# Mutating a minibinder against a flavin reductase like protein

The target was the flavin reductase like domain-containing protein from Streptomycetaceae.

Target sequence: MTASTASAAQQTRLARSDGPHGPHGSALRAAFAQLPTGVTVVTTTTAAGPAGATASAVCSLSLEPPLVLLGIGARSQTLERILDSGRFLVNVLPVGASATASAFAAPGTSPEARFTSVPSVPHHPYEGLPALDEALAWVACSVHRTYPGGDHVIVIGHVDHCRHGEGQPLVRHAGRYRRLA

Starting binder sequence: SGYGGYTEDDYLLFGGWGDYRENDSISREEARRRFREIKRLLRRYLRRHRDLSRQELEELREDFQYLLDSYRNIEREAAQFNVNYRYLRNIATR

Backbone model:
Amino acid sequence: MTASTASAAQQTRLARSDGPHGPHGSALRAAFAQLPTGVTVVTTTTAAGPAGATASAVCSLSLEPPLVLLGIGARSQTLERILDSGRFLVNVLPVGASATASAFAAPGTSPEARFTSVPSVPHHPYEGLPALDEALAWVACSVHRTYPGGDHVIVIGHVDHCRHGEGQPLVRHAGRYRRLA
Amino acid sequence: SGYGGYTEDDYLLFGGWGDYRENDSISREEARRRFREIKRLLRRYLRRHRDLSRQELEELREDFQYLLDSYRNIEREAAQFNVNYRYLRNIATR
Repeated sequence: MTASTASAAQQTRLARSDGPHGPHGSALRAAFAQLPTGVTVVTTTTAAGPAGATASAVCSLSLEPPLVLLGIGARSQTLERILDSGRFLVNVLPVGASATASAFAAPGTSPEARFTSVPSVPHHPYEGLPALDEALAWVACSVHRTYPGGDHVIVIGHVDHCRHGEGQPLVRHAGRYRRLA
Repeated sequence: SGYGGYTEDDYLLFGGWGDYRENDSISREEARRRFREIKRLLRRYLRRHRDLSRQELEELREDFQYLLDSYRNIEREAAQFNVNYRYLRNIATR
């Protein structure tokens, strides 16, 4: 249900009134930029090696059973790897990790290259999953269910193990990386 | 600026767009083969797991319906079909 005018770069630069099927894509992005989010990297591994992608559409969902919700693009290569392995790790990023967040969000690289093309992102296994050493929390999940969500997929993960460390979180708001006040 | 009309905000707000496949990579023939594969795997899975609960069976039916719907609309839903296929393949081969 994406607005049809979102495909034209010069026409989408300025937000417009809603179309007959909902708002323009630029208007939607501007509205949601006002909602501050945490920043995560979701990681997994398969025989092809580690994979990871930056994600802000992550939230706790249930305590009993312990569930998390992840929204991720249907075309994501990291999603393909998650579905092949049946597992993923949520790495909650700290303030100061904006370079890592950008590297795992950047287009045009393979899932594996993100672990090596960012200035050597330190990582170690946690429950057999690539855990970023700098993260504030690590939530290890098994894929429980998926649901279609337009051009995205809702992935429900069952939390098998989790840990947290110390630090202040990385925040995304109004198109910028920020810290908590 | 973003690639192909996407911005950095698109990658961060909605997750996962930065590592997506650039082109449709599945033919109708390949999609049909994968759909048939899932049908075979699910029949075998159900024979091996005769004690699935009513809720588990309904969830599996719903998951298969997602596969079928995306298959019927493959020209527009190839990515969703790939997701449904990989999810069900993982379940059915456990």

All structures and binding changes described here were computed predictions, not measurements.

## Candidate 1: p.Gly18Ala and p.Tyr66Leu

In the binder, loop residue Gly18 grazed the target's Ala105 to Gly108 stretch and Arg114, while Tyr66 in helix 3 rested on target Tyr147 and Pro148. The predicted effect was strongly negative, and the starting design remained the parent sequence. No reliable binding pose emerged. The loop may have needed glycine's flexibility, or leucine may have fitted poorly, but neither mutation was tested alone.

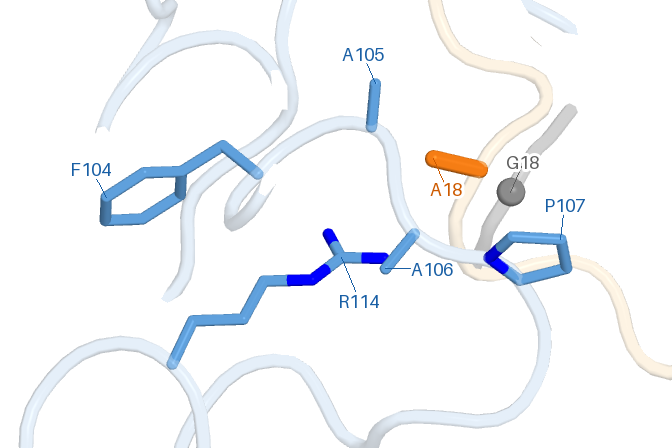
Binder p.Gly18Ala is shown with the old side chain in gray, the new in orange, and target residues, including Ala105 and Pro107, in blue. Each close-up shows one of several predicted models, with close polar atoms joined by dashes; some don't hold up in repeat predictions, and the text doesn't count them.

## Candidate 2: p.Asp9His

Asp9, in binder helix 1, formed a salt bridge with target Arg172. Histidine had a neutral predicted effect and was not kept. It only brushed target Ala105, Arg172 and Tyr177, while binder Tyr20 gained packing against target Gly73 and Ser76. The salt bridge therefore seemed dispensable or easily compensated.

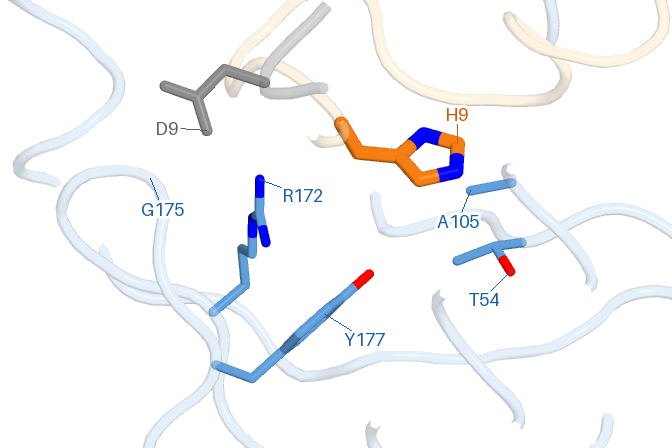
Binder p.Asp9His appears beside target Ala105, Arg172 and Tyr177.

## Candidate 3: p.Glu59Tyr

Glu59, in binder helix 3, lay against target Arg145 and hydrogen-bonded to it through its backbone. The predicted effect was positive, making this the parent sequence. Tyr59 lost the hydrogen bond but still packed against Arg145, and binder Leu13 gained contact with target Arg29. An aromatic ring may have offered a better surface for arginine's flat guanidinium group.

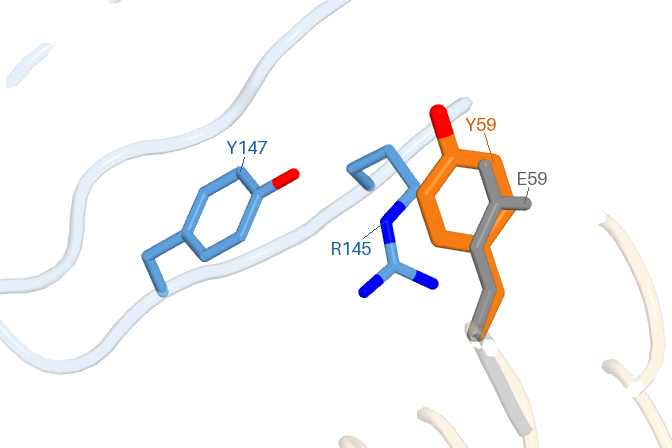
Binder p.Glu59Tyr is drawn with target Arg145 and Tyr147.

## Candidate 4: p.Tyr66Arg

Arginine replaced the binder tyrosine resting on target Tyr147 and Pro148. The predicted effect was negligible, so the parent sequence stood. Arg66 retained both contacts, probably through its long aliphatic stem, but brought positive charge near target Arg145. Binder Asp10 and Tyr11 lost their packing against target Arg29 and Pro107, respectively.

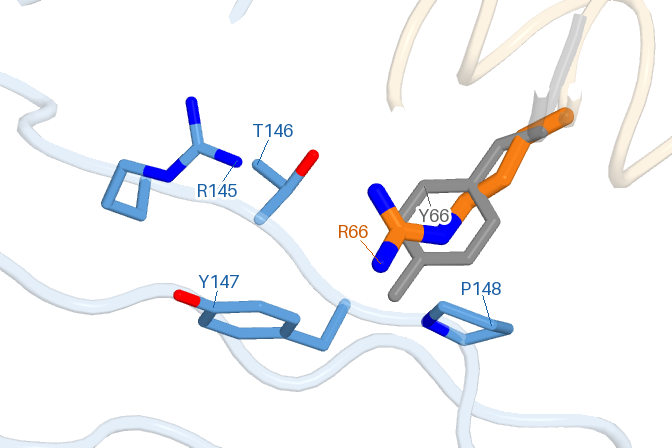
Target Arg145, Tyr147 and Pro148 are shown around binder p.Tyr66Arg.

## Candidate 5: p.Asp19His

Binder loop residue Asp19 hydrogen-bonded with target Ser76, Gln77 and Thr78 and formed a salt bridge with target Arg114. The mutation had a negative predicted effect and was dropped. His19 merely skimmed Ser76, and binder Asp10 lost its salt bridge with target Arg29. A bulkier, mostly uncharged ring probably could not replace a carboxylate accepting hydrogen bonds from both hydroxyl and backbone groups.

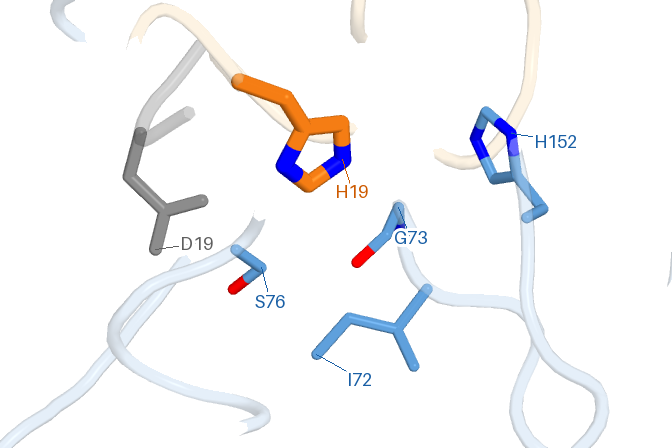
Binder p.Asp19His appears with target Gly73, Ser76 and His152, the old binder overlaid on the new pose.

## Candidate 6: p.Gly2Gln and p.Tyr11Val

Binder loop residue Gly2 had no lasting target contact, whereas Tyr11 in helix 1 leaned on target Ala105 and Pro107. A strongly negative predicted effect ruled the pair out. The binder could not be placed with confidence. Valine may have been too short to replace the ring, although a contribution from Gln2 could not be excluded.

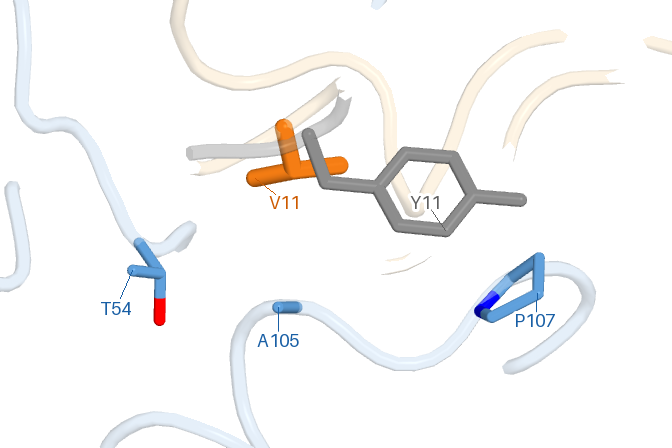
Binder p.Tyr11Val is shown near target Thr54, Ala105 and Pro107.

## Candidate 7: p.Glu8Ile and p.Glu62Met

Glu8 in binder helix 1 hydrogen-bonded to target Ser102 and Tyr177, and Glu62 in helix 3 formed a salt bridge with target Arg145. Together the mutations had a neutral predicted effect, and neither was kept. Ile8 packed against target Ala105, while Met62 only grazed target Arg145 and Tyr147. Either the polar contacts mattered little or the new packing offset their loss.

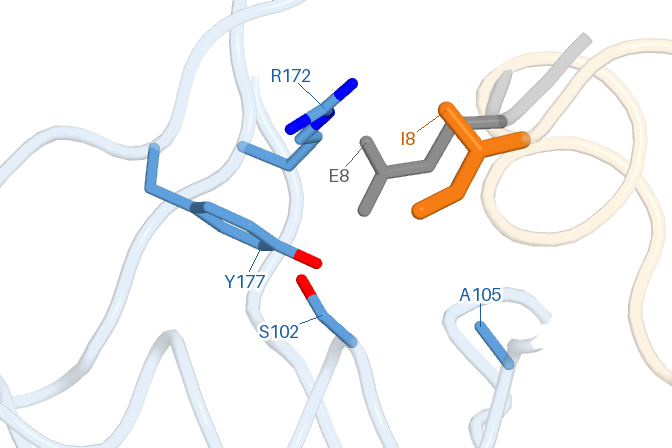
Binder p.Glu8Ile is drawn among target Ser102, Ala105 and Tyr177.

## Candidate 8: p.Phe14Val and p.Asp19Val

In the binder loop, Phe14 touched target Leu28 and His152, also bonding to the latter through its backbone, and Asp19 held its polar network around target Ser76. The predicted effect was strongly negative, leaving the parent sequence unchanged. Val14 kept only the His152 packing, Val19 made glancing contacts, and binder Gly18 lost its backbone bond to target Gly108. Losing the carboxylate probably contributed, as with p.Asp19His.

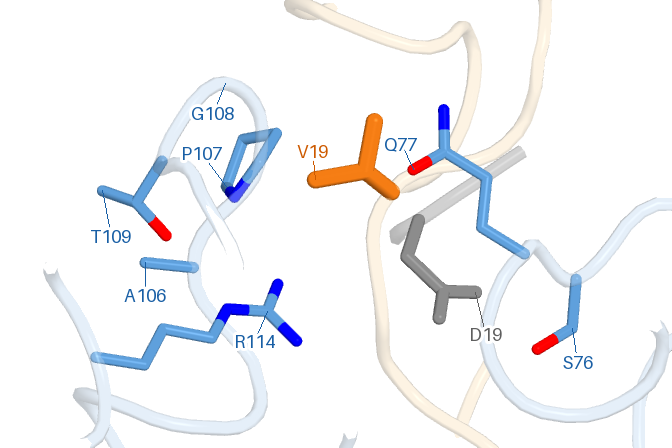
Target Ser76, Gln77 and Arg114 are shown around binder p.Asp19Val.

## Candidate 9: p.Glu8Asp and p.Val83Leu

Binder Glu8 bonded to target Ser102 and Tyr177, while Val83 in helix 3 nestled among target Ala74, Leu83 and Val153. These conservative mutations had a strongly negative predicted effect and were discarded. No dependable pose was available to explain it. Because position 8 had accepted isoleucine in another pair, crowding by the binder's new leucine seemed the likelier cause, though unproven.

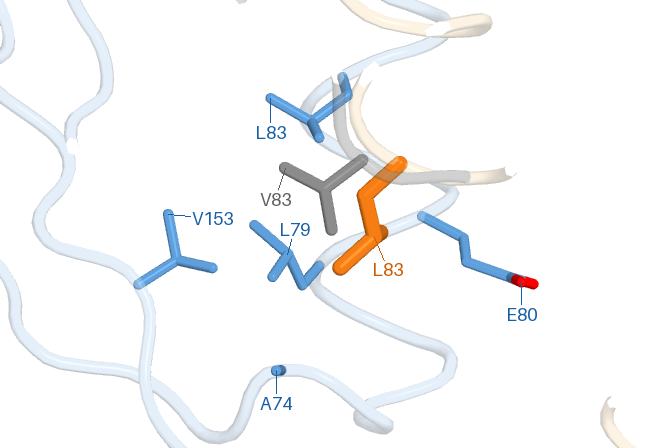
Binder p.Val83Leu appears with target Ala74, Leu83 and Val153.

## Candidate 10: p.Asn90Glu

Asn90, late in binder helix 3, hydrogen-bonded to the backbone of target Asp84. The predicted effect was large and negative, so asparagine stayed. Glu90 made only faint contact with target Leu83 through Gly86, and binder Gly18 lost its bond to target Gly108. Glutamate lacks asparagine's hydrogen-bond donor, and its charge was probably unwelcome beside Asp84.

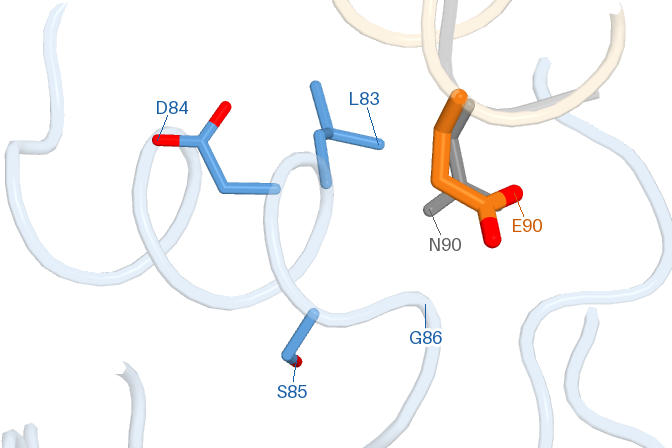
Binder p.Asn90Glu is shown beside target Leu83, Asp84, Ser85 and Gly86.

## Candidate 11: p.Trp17His and p.Ala79Glu

Binder loop residue Trp17 lay against target His152, and Ala79 in helix 3 touched target Ala74. With a negative predicted effect, this candidate was set aside. His17 scarcely reached His152, and Glu79 packed against target Arg75 instead of Ala74. The smaller ring may have cost useful surface, but the two mutations could not be separated.

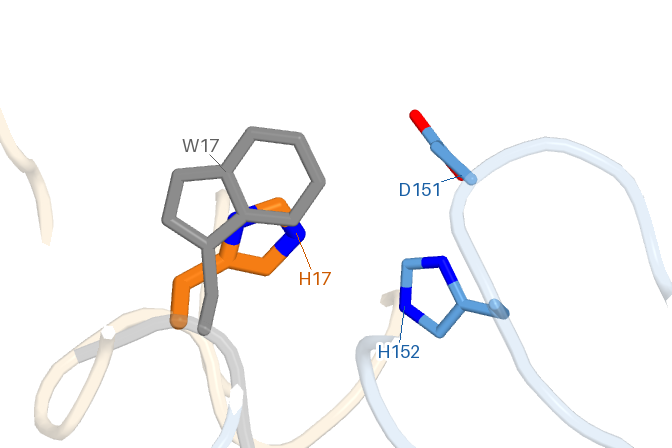
Binder p.Trp17His is drawn with target Asp151 and His152.

## Candidate 12: p.Leu12Ile and p.Tyr20Arg

Leu12 in binder helix 1 contacted target Thr54, Arg172 and Tyr177, its backbone bonding with target Ser56. Binder loop residue Tyr20 covered target Gly73, Arg75 and Ser76. The predicted effect was positive, and both mutations entered the parent sequence.

Ile12 kept a bond to Ser56 and packing against Arg172 and Tyr177, while Arg20 lay against Arg75 despite their like charges. Binder Leu13 and Phe14 lost some packing. These contacts did not explain the gain.

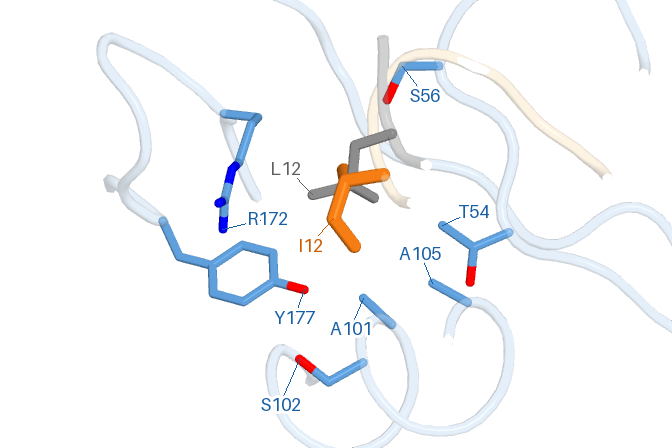
Target Thr54, Ser56, Arg172 and Tyr177 are shown around binder p.Leu12Ile.

## Candidate 13: p.Asp24Asn and p.Tyr66Arg

Binder loop residue Asp24 formed a salt bridge with target Arg75, and binder Tyr66 still rested on target Tyr147 and Pro148. A positive predicted effect made this the parent sequence.

Asn24 touched Arg75 without the salt bridge, and Arg66 again preserved tyrosine's packing close to target Arg145. Binder Gly18 gained a backbone bond with target Gly108, and binder Arg21 gained packing against target Glu80. Since p.Tyr66Arg had been neutral in an earlier parent sequence, the benefit may have come from Asn24, the combination or the changed background.

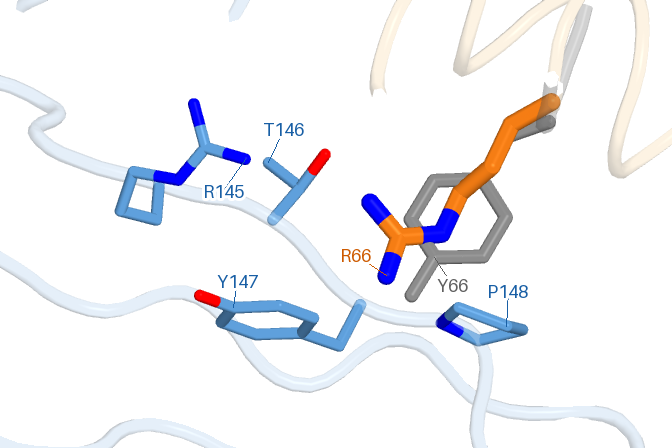
Binder p.Tyr66Arg appears alongside target Arg145, Tyr147 and Pro148.

## Candidate 14: p.Asp19Gln and p.Ala79Val

Binder Asp19 engaged target Ser76, Gln77, Thr78 and Arg114, while binder Ala79 touched target Ala74 and Arg75. The predicted effect was strongly negative, and neither mutation was retained. Val79 kept alanine's contacts, but Gln19 had only a backbone bond to Gln77 and packing against target Gly108. New hydrogen bonds from binder Phe14 and Gly16 apparently could not make up for a longer, uncharged residue at position 19.

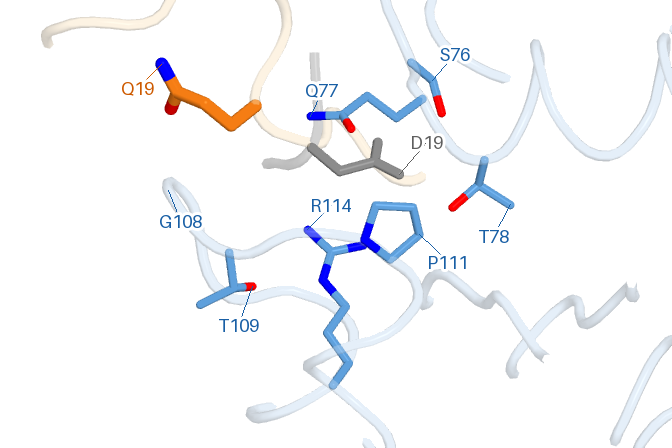
Binder p.Asp19Gln is shown with target Ser76, Gln77, Thr78, Gly108 and Arg114.

## Candidate 15: p.Arg21Glu and p.Arg86Tyr

The binder's Arg21, in the loop, and Arg86, in helix 3, both formed salt bridges with target Glu80, and Arg86 also paired with target Asp84. Replacing them had a strongly negative predicted effect, so both stayed. Glu21 retained only a backbone bond with target Arg75, while Tyr86 packed against target Glu80, Leu83 and Asp84. Packing probably could not substitute for positive charge at this acidic patch, though each mutation's share was unknown.

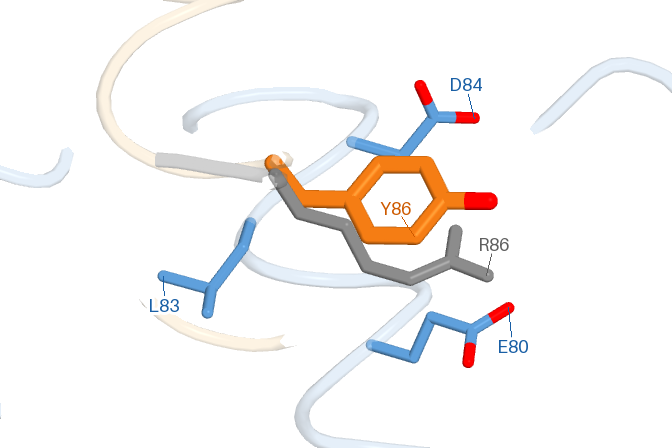
Binder p.Arg86Tyr is drawn beside target Glu80, Leu83 and Asp84.

## Candidate 16: p.Trp17Tyr and p.Asp19Leu

Binder Trp17 rested on target Asp151 and His152, and binder Asp19 linked target Ser76, Gln77, Thr78 and Arg114. The pair was rejected for a strongly negative predicted effect. The pose shifted, leaving Tyr17 without a stable contact and Leu19 against target Gly108, while binder Arg20 left target Arg75. Leucine's nonpolar side chain may have unmoored the loop, with the ring change possibly contributing.

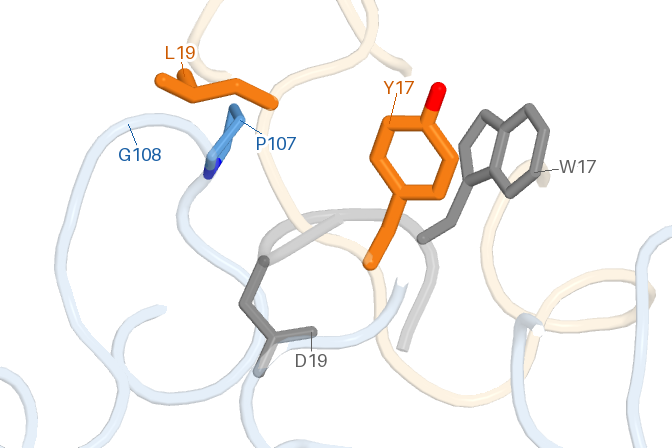
Binder p.Asp19Leu and p.Trp17Tyr appear with target Pro107 and Gly108, the old binder overlaid on the new pose.

## Candidate 17: p.Arg66Trp and p.Gln80Met

In binder helix 3, Arg66 lay against target Tyr147 and Pro148, and Gln80 also touched Pro148. The predicted effect was negative, and the parent sequence stood. Both new residues preserved that packing, Met80 added target Val153, and the like-charge pairing with target Arg145 disappeared. The cost may have arisen elsewhere, since binder Gly18 lost its bond to target Gly108 and binder Ala79 left target Ala74.

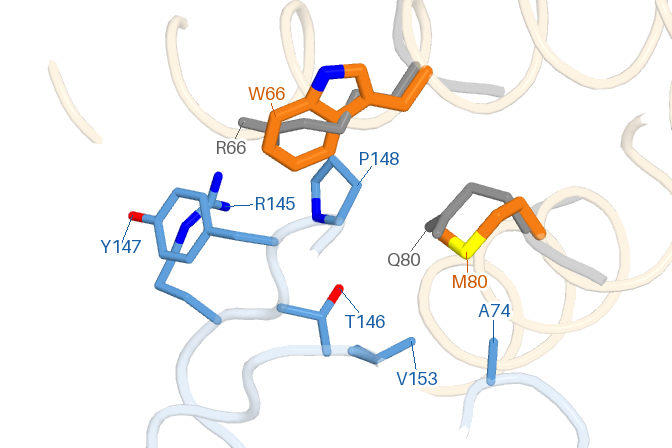
Binder p.Arg66Trp and p.Gln80Met are shown with target Tyr147, Pro148 and Val153.

## Candidate 18: p.Ile12Gln and p.Gln80Val

Binder Ile12 touched target Arg172 and bonded through its backbone to target Ser56, while binder Gln80 met target Pro148. The predicted effect was strongly negative, and both mutations were dropped. Gln12 packed against target Arg172 and Tyr177 and hydrogen-bonded to the latter, but lost Ser56. Val80 had no persistent contact. Position 12 may have preferred a hydrophobic residue, or valine may have lacked reach.

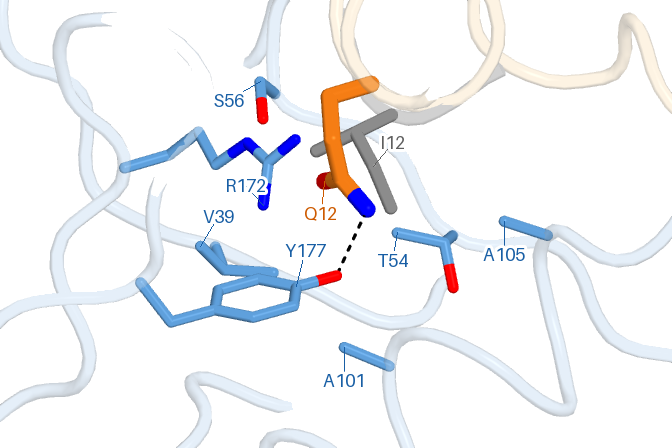
Target Ser56, Arg172 and Tyr177 are drawn around binder p.Ile12Gln.

## The resulting design

Candidate 13 was the best overall, carrying p.Leu12Ile, p.Tyr20Arg, p.Asp24Asn, p.Glu59Tyr and p.Tyr66Arg. Relative to the start, their combined predicted effect was strongly positive, and the interface was modelled with confidence.

Final binder sequence: SGYGGYTEDDYILFGGWGDRRENNSISREEARRRFREIKRLLRRYLRRHRDLSRQELEYLREDFQRLLDSYRNIEREAAQFNVNYRYLRNIATR

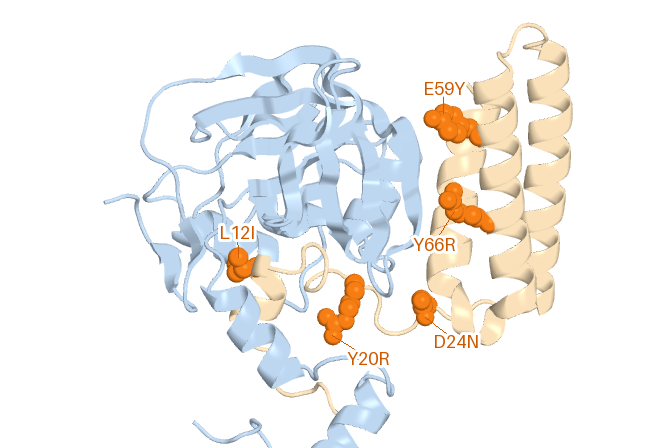
The whole complex is shown with the target in pale blue, the binder in pale orange, and side chains differing from the start as orange spheres.

## What this target wants from a binder

The predictions most consistently favored a short carboxylate at binder position 19, facing target Ser76, Gln77, Thr78 and Arg114. Every candidate replacing Asp19 fared worse, although only histidine was tested alone. Single mutations also supported binder Asn90, a neutral donor to the backbone of target Asp84, and an aromatic Tyr59 against target Arg145.

Paired mutations gave less certain guidance. They favored binder Arg21 and Arg86 at target Glu80 and Asp84, a compact binder Val83, and Gln80 reaching target Pro148. In binder helix 1 and the following loop, they favored aromatic Tyr11, Phe14 and Trp17, an aliphatic residue at 12, and glycine at 18. Binder positions 9 and 66 tolerated histidine and arginine, respectively, and the salt bridges from positions 24 and 62 appeared dispensable.

The predictions argued against replacing binder Asp19, placing acidic residues near target Glu80 or Asp84, shrinking the binder's aromatic residues at 11, 14 and 17, or enlarging its Val83.